A methionine lies among mostly charged residues on a helical stretch of the target, a DUF6894 domain-containing protein from Bradyrhizobium. Together with nearby strands and loops, it formed the site examined with a 113-residue nanobody. All structures and binding effects were computed, not measured.

Target sequence: MPRFFFDFTSGRTIESDNIGTEFPSLEEAYLDACRSALEMSFEKLRVRCDPNLDSVEILDAERNSLMQVPFSDVLRPKPPRLPSAQDLCNQQSCSQLIESCNQQLVRGRHLKAEIGEELRKMRTTSSAIGANLERLTRSAR

Starting nanobody: DVQLVESGGGLVQPGGSLRLSCAASESIPPFYSDAWYRQGPGEQRELVAVIRFNGRETYADSVKGRFTISRDNAKNMVYLLMSNLRPEDTAVYYCNRGADTPWGQGTQVTVSS

Predicted complex (target, then binder):
């Protein structure tokens, strides 16, 4: 099985993957990177950090860049588009991998919705903490 | 530089269990990959288990279902829980991050009756 490497970028920081992971194909590695981006975004939002500035790069064993996976692209729903003539011609060659990717993206969408709900809870809690601190500060005067 | 120190090895009977520990001298970045390797007598070092940057685990086929890798970033520790040990698991075990990180001394695991 081919080995793929997943470099993580956050702002100016790059964390290189020097061990790698075997996947049957680039499509399976991409699906894994998409899942990773969603899971890591959830953890960032829990600590009130912005995951939209992060990305994962998929590389081969020779360190050639194969794909970029920006977290913003994974977190944003894509608008629907009409298939081009070339897309229709290519569709049969990728149908099994597309179905596997779609199943994993459904799981990713559920995780993204959970992140949004946690963010709403965080905003509510932050507002409540701010109001309590303001009240306590007024009382101490 | 990060220093990685292995411990927890020993002599154990077939079917036994051990937990290996890997202590890092500095804080582990939250999205870093860590691995356990092993080297038997006269053999090349082989990859045994990986805990990936995203927290997921992969294993060599020879140890699937018997070994479990885990990580505690707060303690700067990586672990390898080995169960149902076999004589062929006898080796020096090393933790490493790959990126030209120096190999430690390792910890000897001997499985014999």
């Amino acid at each position: 099985m081919p080995r793929f490497f997943f470099d993580f970028t956050s702002g100016r920081t790059i964390e290189s993957d020097n061990i790698g992971t075997e996947f049957p194909s680039l499509e399976e590695a991409y699906l894994d990177a998409c899942r990773s981006a969603l899971e890591m975004s959830f953890e960032k939002l829990r600590v009130r950090c912005d995951p939209n500035l992060d990305s994962v790069e998929i590389l081969d064993a020779e360190r050639n860049s194969l794909m970029q996976v920006p977290f913003s692209d994974v977190l944003r729903p894509k608008p629907p588009r009409l298939p081009s003539a070339q897309d229709l011609c290519n569709q049969q060659s990728c149908s099994q991998l597309i179905e596997s990717c779609n199943q994993q993206l459904v799981r990713g969408r559920h995780l993204k919705a959970e992140i949004g709900e946690e963010l709403r809870k965080m905003r509510t809690t932050s507002s409540a903490i701010g109001a309590n601190l303001e009240r306590l500060t007024r009382s101490a005067r | 530089d990060v220093q990685l120190v292995e411990s927890g090895g020993g002599l154990v009977q077939p079917g036994g269990s051990l937990r290996l520990s890997c202590a890092a001298s500095e804080s582990i970045p939250p999205f870093y990959s860590d691995a356990w390797y092993r080297q038997g007598p006269g053999e090349q070092r082989e990859l045994v288990a990986v805990i990936r940057f995203n927290g997921r685990e992969t294993y060599a086929d020879s140890v699937k279902g018997r070994f479990t890798i885990s990580r505690d970033n707060a303690k700067n520790m990586v672990y390898l829980l080995m169960s149902n040990l076999r004589p062929e698991d006898t080796a020096v075990y090393y933790c490493n991050r790959g990126a030209d990180t120096p190999w430690g001394q390792g910890t000897q695991v001997t499985v014999s009756s």

Numbering is sequential along each chain rather than by an antibody scheme. Mutations were made in the binder, each trial building on the current lead. The first lead was the starting nanobody, which the prediction could not place reliably.

## Trial 1: Position 56

Mutating arginine 56 to glutamate in CDR2 was predicted to be harmful. Neither version docked convincingly, so contacts could not explain the cost of reversing this charge.

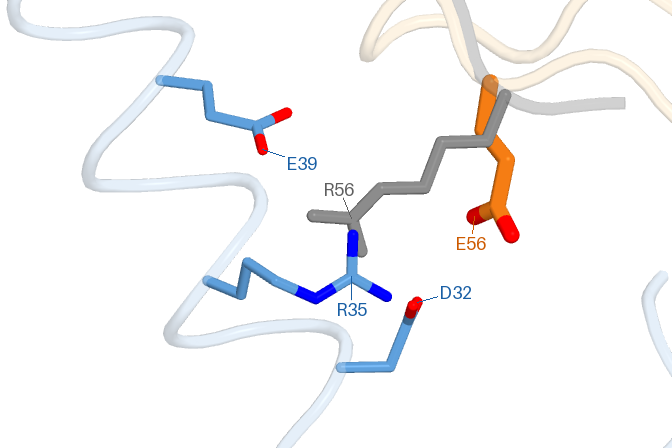
Arginine 56 (old, gray) to glutamate (new, orange), with target Asp32, Arg35 and Glu39 (blue). These views use one predicted model apiece and draw its polar contacts as dashes; some don't hold up in repeat predictions, and the text doesn't count them.

## Trial 2: Positions 33 and 98

Serine 33 to aspartate in CDR1, with glycine 98 to glutamine in CDR3, was computed to be harmful. The binding mode remained uncertain, and the starting sequence stayed the current lead.

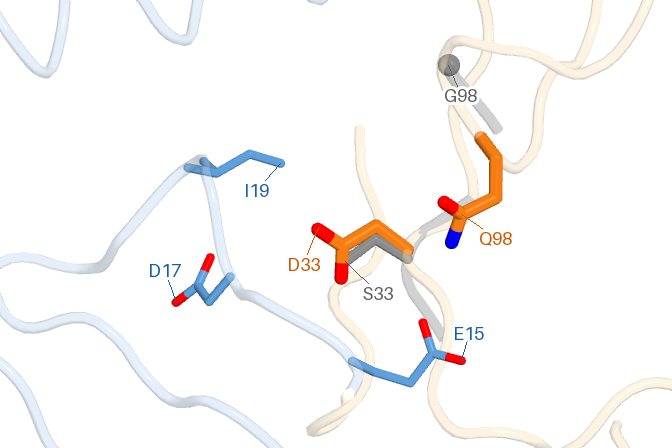
Serine 33 to aspartate and glycine 98 to glutamine, with target Glu15, Asp17 and Ile19, the old binder overlaid on the new pose.

## Trial 3: Position 32

Tyrosine 32 to proline in CDR1 was predicted to be very helpful and was kept. A defined pose emerged, with the proline against target Phe8 and Met40. Its compact, nonpolar ring probably suited this hydrophobic patch and may also have stiffened the loop.

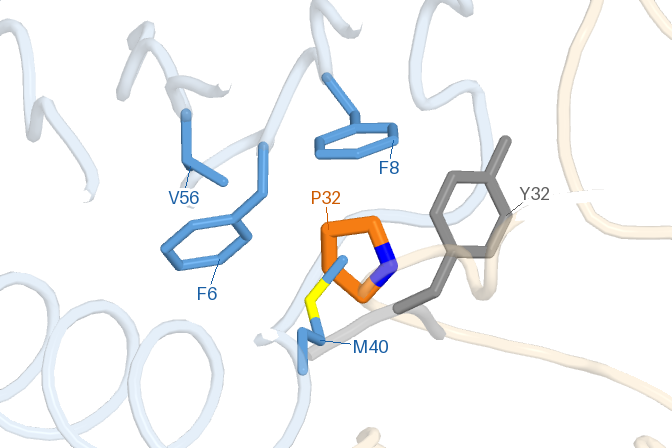
Tyrosine 32 to proline, with target Phe6, Phe8 and Met40, the old binder overlaid on the new pose.

## Trial 4: Positions 56 and 100

Arginine 56 to phenylalanine and aspartate 100 to asparagine in CDR3 were together predicted to be helpful, and both were carried forward. The phenylalanine retained the arginine's contact with target Phe23 and added Thr21. Asn100 traded a hydrogen bond to the target's Ser16 backbone for bonds to Glu15 and the Ile14 backbone. Aromatic packing or the removal of a negative charge beside Glu15 could each have contributed.

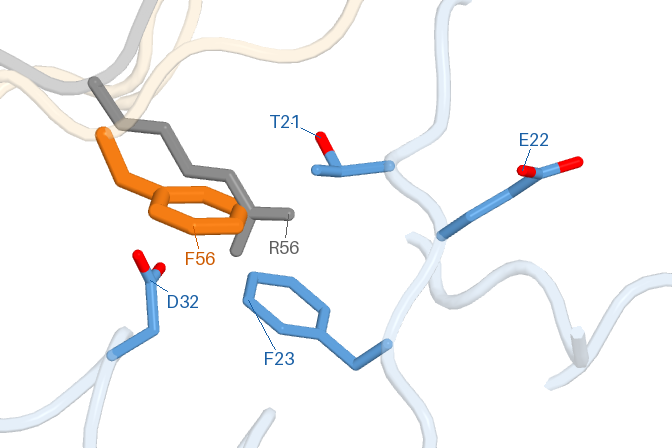
Arginine 56 to phenylalanine, with target Thr21 and Phe23.

## Trial 5: Positions 56 and 100

A harmful effect was predicted for phenylalanine 56 to methionine with asparagine 100 to leucine. The pose shifted, and Met56 touched target Phe23 but not Thr21. Leucine, whose side chain cannot hydrogen-bond, made no lasting contact. Either loss could have mattered.

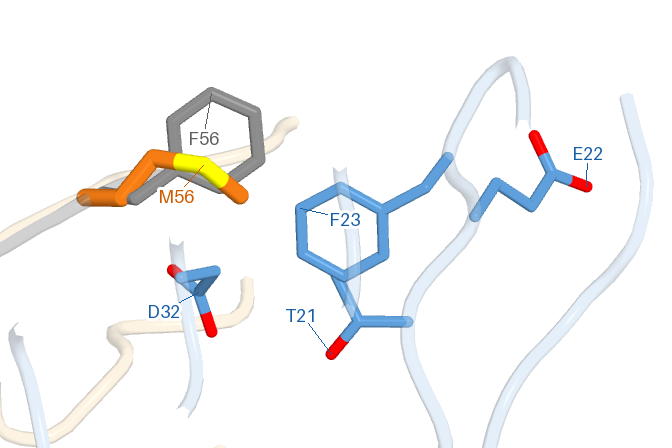
Phenylalanine 56 to methionine, with target Thr21 and Phe23.

## Trial 6: Positions 54 and 98

Asparagine 54 to serine in CDR2, with glycine 98 to histidine, was computed to be helpful and gave the next lead. Like the asparagine, the smaller serine hydrogen-bonded to target Asp32 and Ser36, reaching the latter through its backbone. Gly98 had only grazed the target, whereas histidine lay against Glu15 and hydrogen-bonded to it, while binder Asn100 lost contacts. The two contributions were not separated.

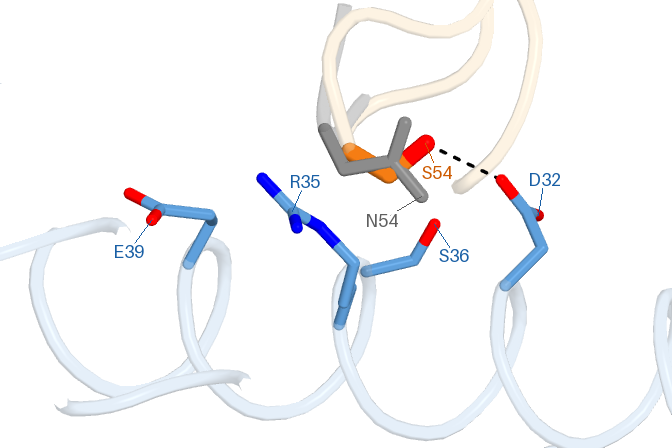
Asparagine 54 to serine, with target Asp32, Arg35 and Ser36.

## Trial 7: Positions 31 and 99

Phenylalanine 31 to tyrosine in CDR1, with alanine 99 to asparagine in CDR3, was predicted to be very harmful. Tyr31 kept target Phe8 and Glu15 but lost Asp17. Asn99 barely reached target Ser16 and Asn18, and the alanine's backbone-to-backbone hydrogen bond with Ser16 disappeared. Either larger, more polar side chain may have fitted poorly.

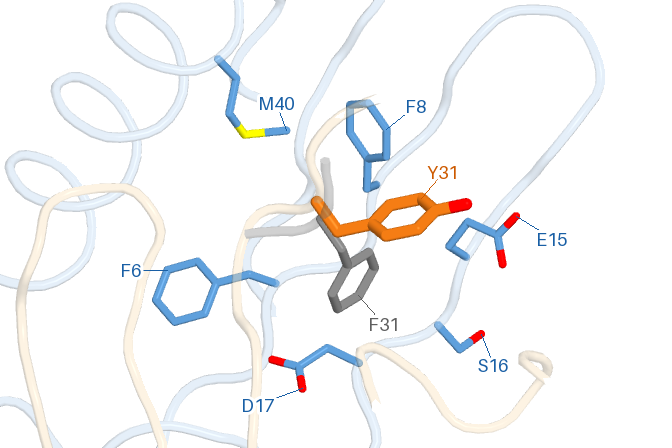
Phenylalanine 31 to tyrosine, with target Phe8, Glu15 and Asp17.

## Trial 8: Position 31

On its own, phenylalanine 31 to serine was predicted to be harmful. The ring had covered target Phe8, Glu15 and Asp17, while serine merely brushed Met40. The position appeared to need a broad packing surface.

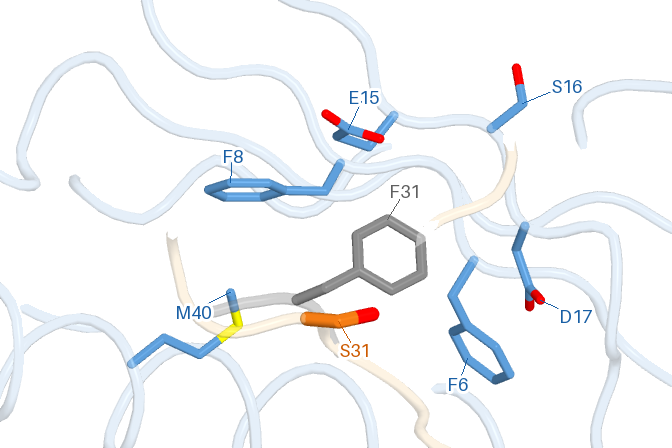
Phenylalanine 31 to serine, with target Phe8, Glu15, Asp17 and Met40.

## Trial 9: Positions 30 and 97

The model rated proline 30 to tryptophan in CDR1, with arginine 97 to phenylalanine in CDR3, as harmful. Trp30 rested on target Lys44 instead of Met40, and binder Phe31 and Pro32 also lost packing, suggesting a disturbed CDR1. Position 97 hardly touched the target in either form.

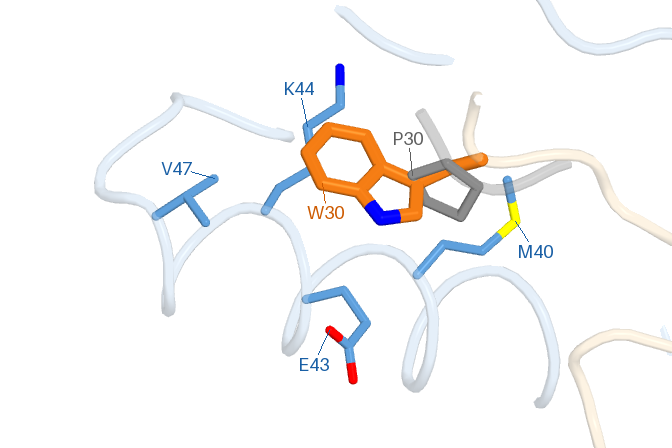
Proline 30 to tryptophan, with target Met40 and Lys44.

## Trial 10: Positions 35 and 54

Alanine 35 to valine in CDR1 and serine 54 to valine were jointly predicted to be very harmful. Position 35 still touched target Ile19, although binder Val50 no longer did. Val54 stayed against target Arg35 and Ser36 but lost the hydrogen bonds to Asp32 and Ser36, plausibly part of the cost.

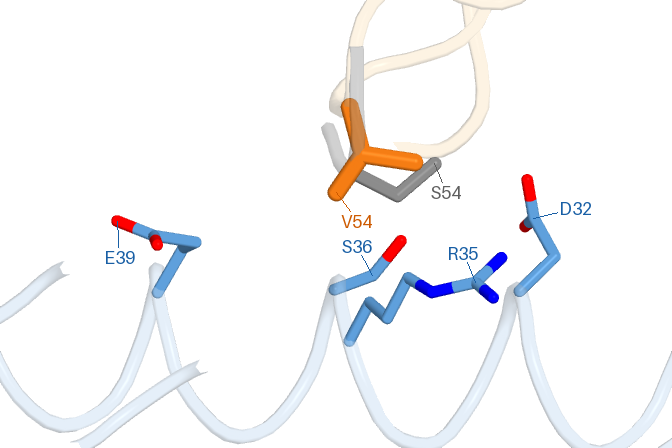
Serine 54 to valine, with target Asp32, Arg35 and Ser36.

## Trial 11: Position 52

Arginine 52 to glycine in CDR2 was computed to be very harmful. The arginine had lain against target Phe6 and Thr21 and formed a salt bridge with Asp32. Without it no reliable pose remained, suggesting that it anchored the binder through both length and charge.

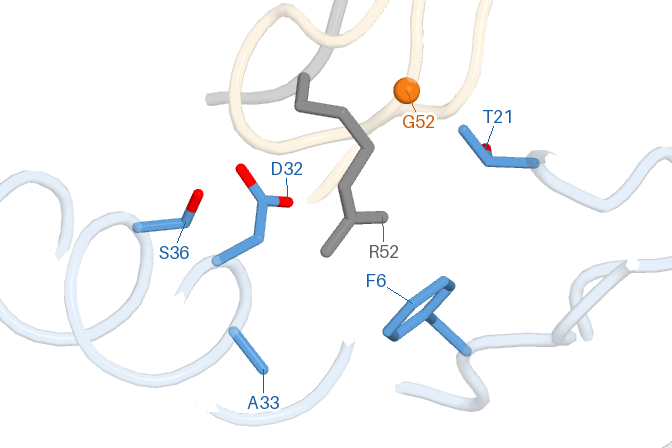
Arginine 52 to glycine, with target Phe6, Thr21 and Asp32.

## Trial 12: Positions 31 and 54

Combining phenylalanine 31 to valine with serine 54 to aspartate was predicted to be very harmful. The binder could no longer be placed with confidence. The pair removed both the ring on target Phe8 and the hydroxyl beside target Asp32, so the cause was ambiguous.

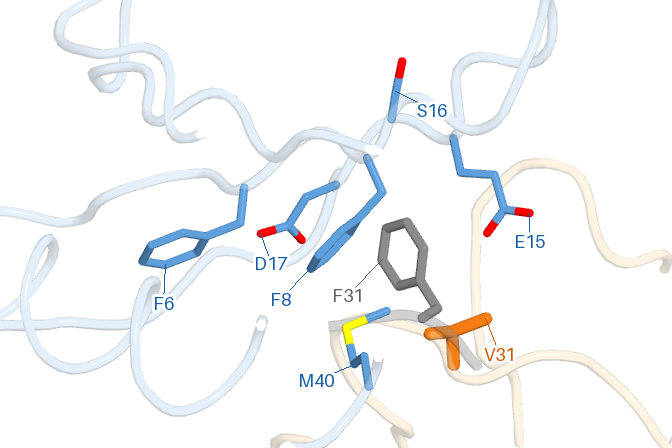
Phenylalanine 31 to valine, with target Phe8, Glu15 and Asp17.

## Trial 13: Positions 52 and 99

For arginine 52 to threonine with alanine 99 to serine, the predicted effect was harmful. Threonine hydrogen-bonded to target Asp32 and touched Thr21, perhaps partly compensating for the lost salt bridge and Phe6 contact. Ser99 lost the backbone bond to target Ser16.

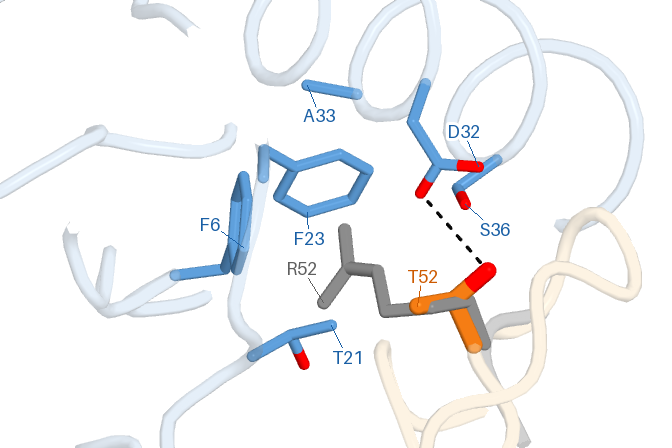
Arginine 52 to threonine, with target Phe6, Thr21 and Asp32.

## Trial 14: Position 54

Serine 54 to aspartate alone was predicted to be very harmful. A negative charge now sat near target Asp32 in place of a hydrogen bond, and repulsion was the likely cause. The pose shifted, costing binder Pro30 and Phe31 contacts. This mutation could have been enough to explain trial 12.

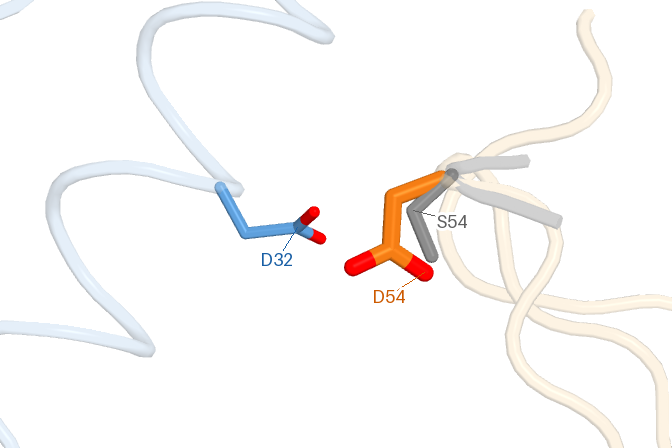
Serine 54 to aspartate, with target Asp32, the old binder overlaid on the new pose.

## Trial 15: Position 33

Serine 33 to histidine was predicted to be helpful and entered the current lead. Serine had scarcely reached target Asp17 and Ile19, whereas the ring packed against both, apparently filling a gap. Binder Phe31, Pro32 and Arg52 gained contacts too, although Ala35 lost its contact with target Ile19.

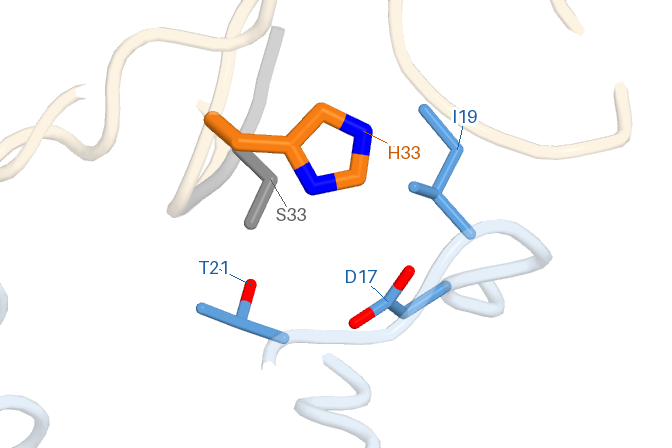
Serine 33 to histidine, with target Asp17, Ile19 and Thr21.

## Trial 16: Positions 32 and 99

Restoring tyrosine in place of proline 32, together with alanine 99 to serine, was computed to be very harmful. Tyr32 kept target Phe6 but exchanged Phe8 and Met40 for Ser36 and Val56, and binder Pro30 and Phe31 lost contacts. Ser99 again lacked the backbone bond. Trial 3 suggested that the bulky tyrosine bore much of the cost.

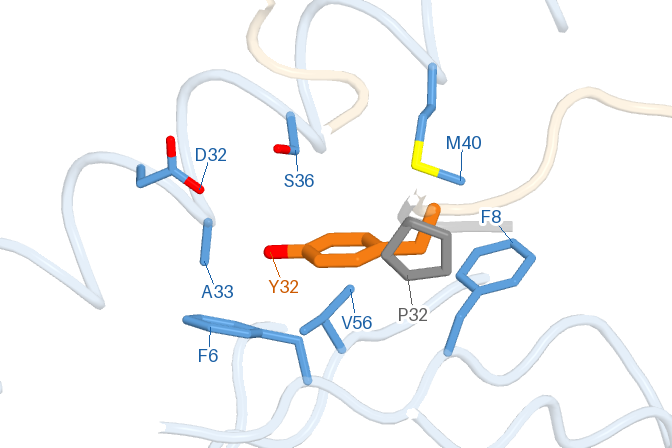
Proline 32 to tyrosine, with target Phe6, Phe8, Ser36, Met40 and Val56, the old binder overlaid on the new pose.

## Trial 17: Position 52

A very harmful effect was predicted for arginine 52 to asparagine. The shorter, neutral side chain made only glancing contact with target Thr21 and Asp32, giving up the salt bridge and the packing on Phe6 and Phe23. The pose shifted, again consistent with an anchoring role for arginine.

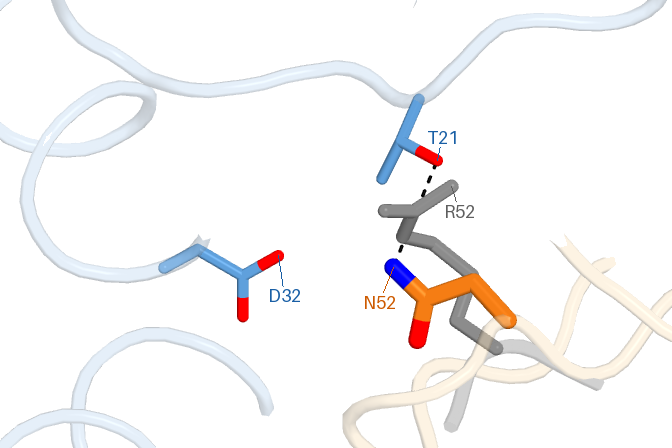
Arginine 52 to asparagine, with target Thr21 and Asp32, the old binder overlaid on the new pose.

## Trial 18: Positions 56 and 99

Phenylalanine 56 to histidine with alanine 99 to glutamate was predicted to be harmless but offered no clear gain, so the current lead stayed. His56 kept target Phe23 but lost Thr21. Glu99 preserved the alanine's packing and its backbone bond to target Ser16, suggesting that this bond mattered more than side-chain size.

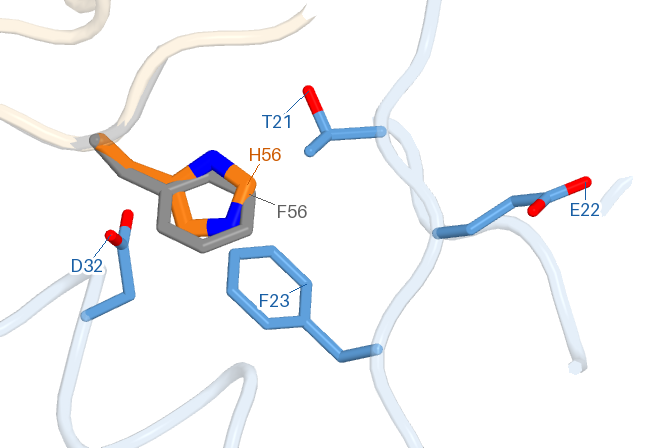
Phenylalanine 56 to histidine, with target Thr21 and Phe23.

## Final design and target preferences

The best design came from trial 15 and carried the new residues Pro32, His33, Ser54, Phe56, His98 and Asn100. Its predicted binding was far better than the start's, with a confidently modelled interface.

Final nanobody: DVQLVESGGGLVQPGGSLRLSCAASESIPPFPHDAWYRQGPGEQRELVAVIRFSGFETYADSVKGRFTISRDNAKNMVYLLMSNLRPEDTAVYYCNRHANTPWGQGTQVTVSS

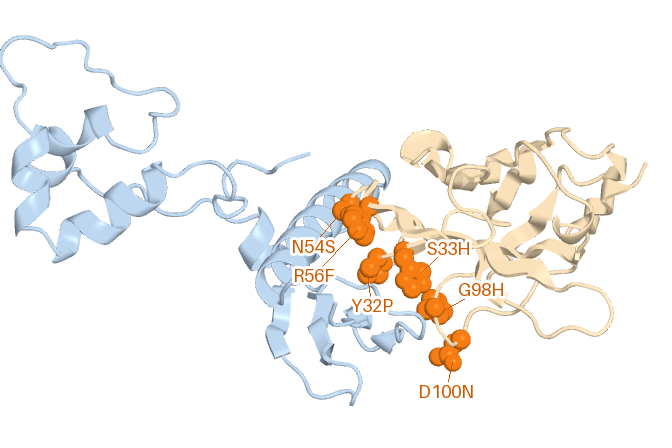
The final complex, with the target pale blue, the binder pale orange and mutated side chains as orange spheres.

The predictions favored a long, positive side chain at binder position 52 and a small hydrogen-bond donor at 54, both engaging target Asp32. In CDR1 they favored compact prolines at 30 and 32 against target Met40, phenylalanine at 31 on Phe8, and histidine at 33 on Asp17 and Ile19.

Support came from a ring at binder position 56 on target Phe23, His98 bonded to target Glu15, and a residue at 99 that preserved the backbone bond to target Ser16, though these were mutated only in pairs. Binder Tyr37, Leu47 and Val50 on target Ile19, and binder Phe53 and Asn73 on the helix, were never varied.

The predictions disfavored shortening binder Arg52, placing a negative charge at 54, shrinking Phe31 and putting a bulky aromatic at 32.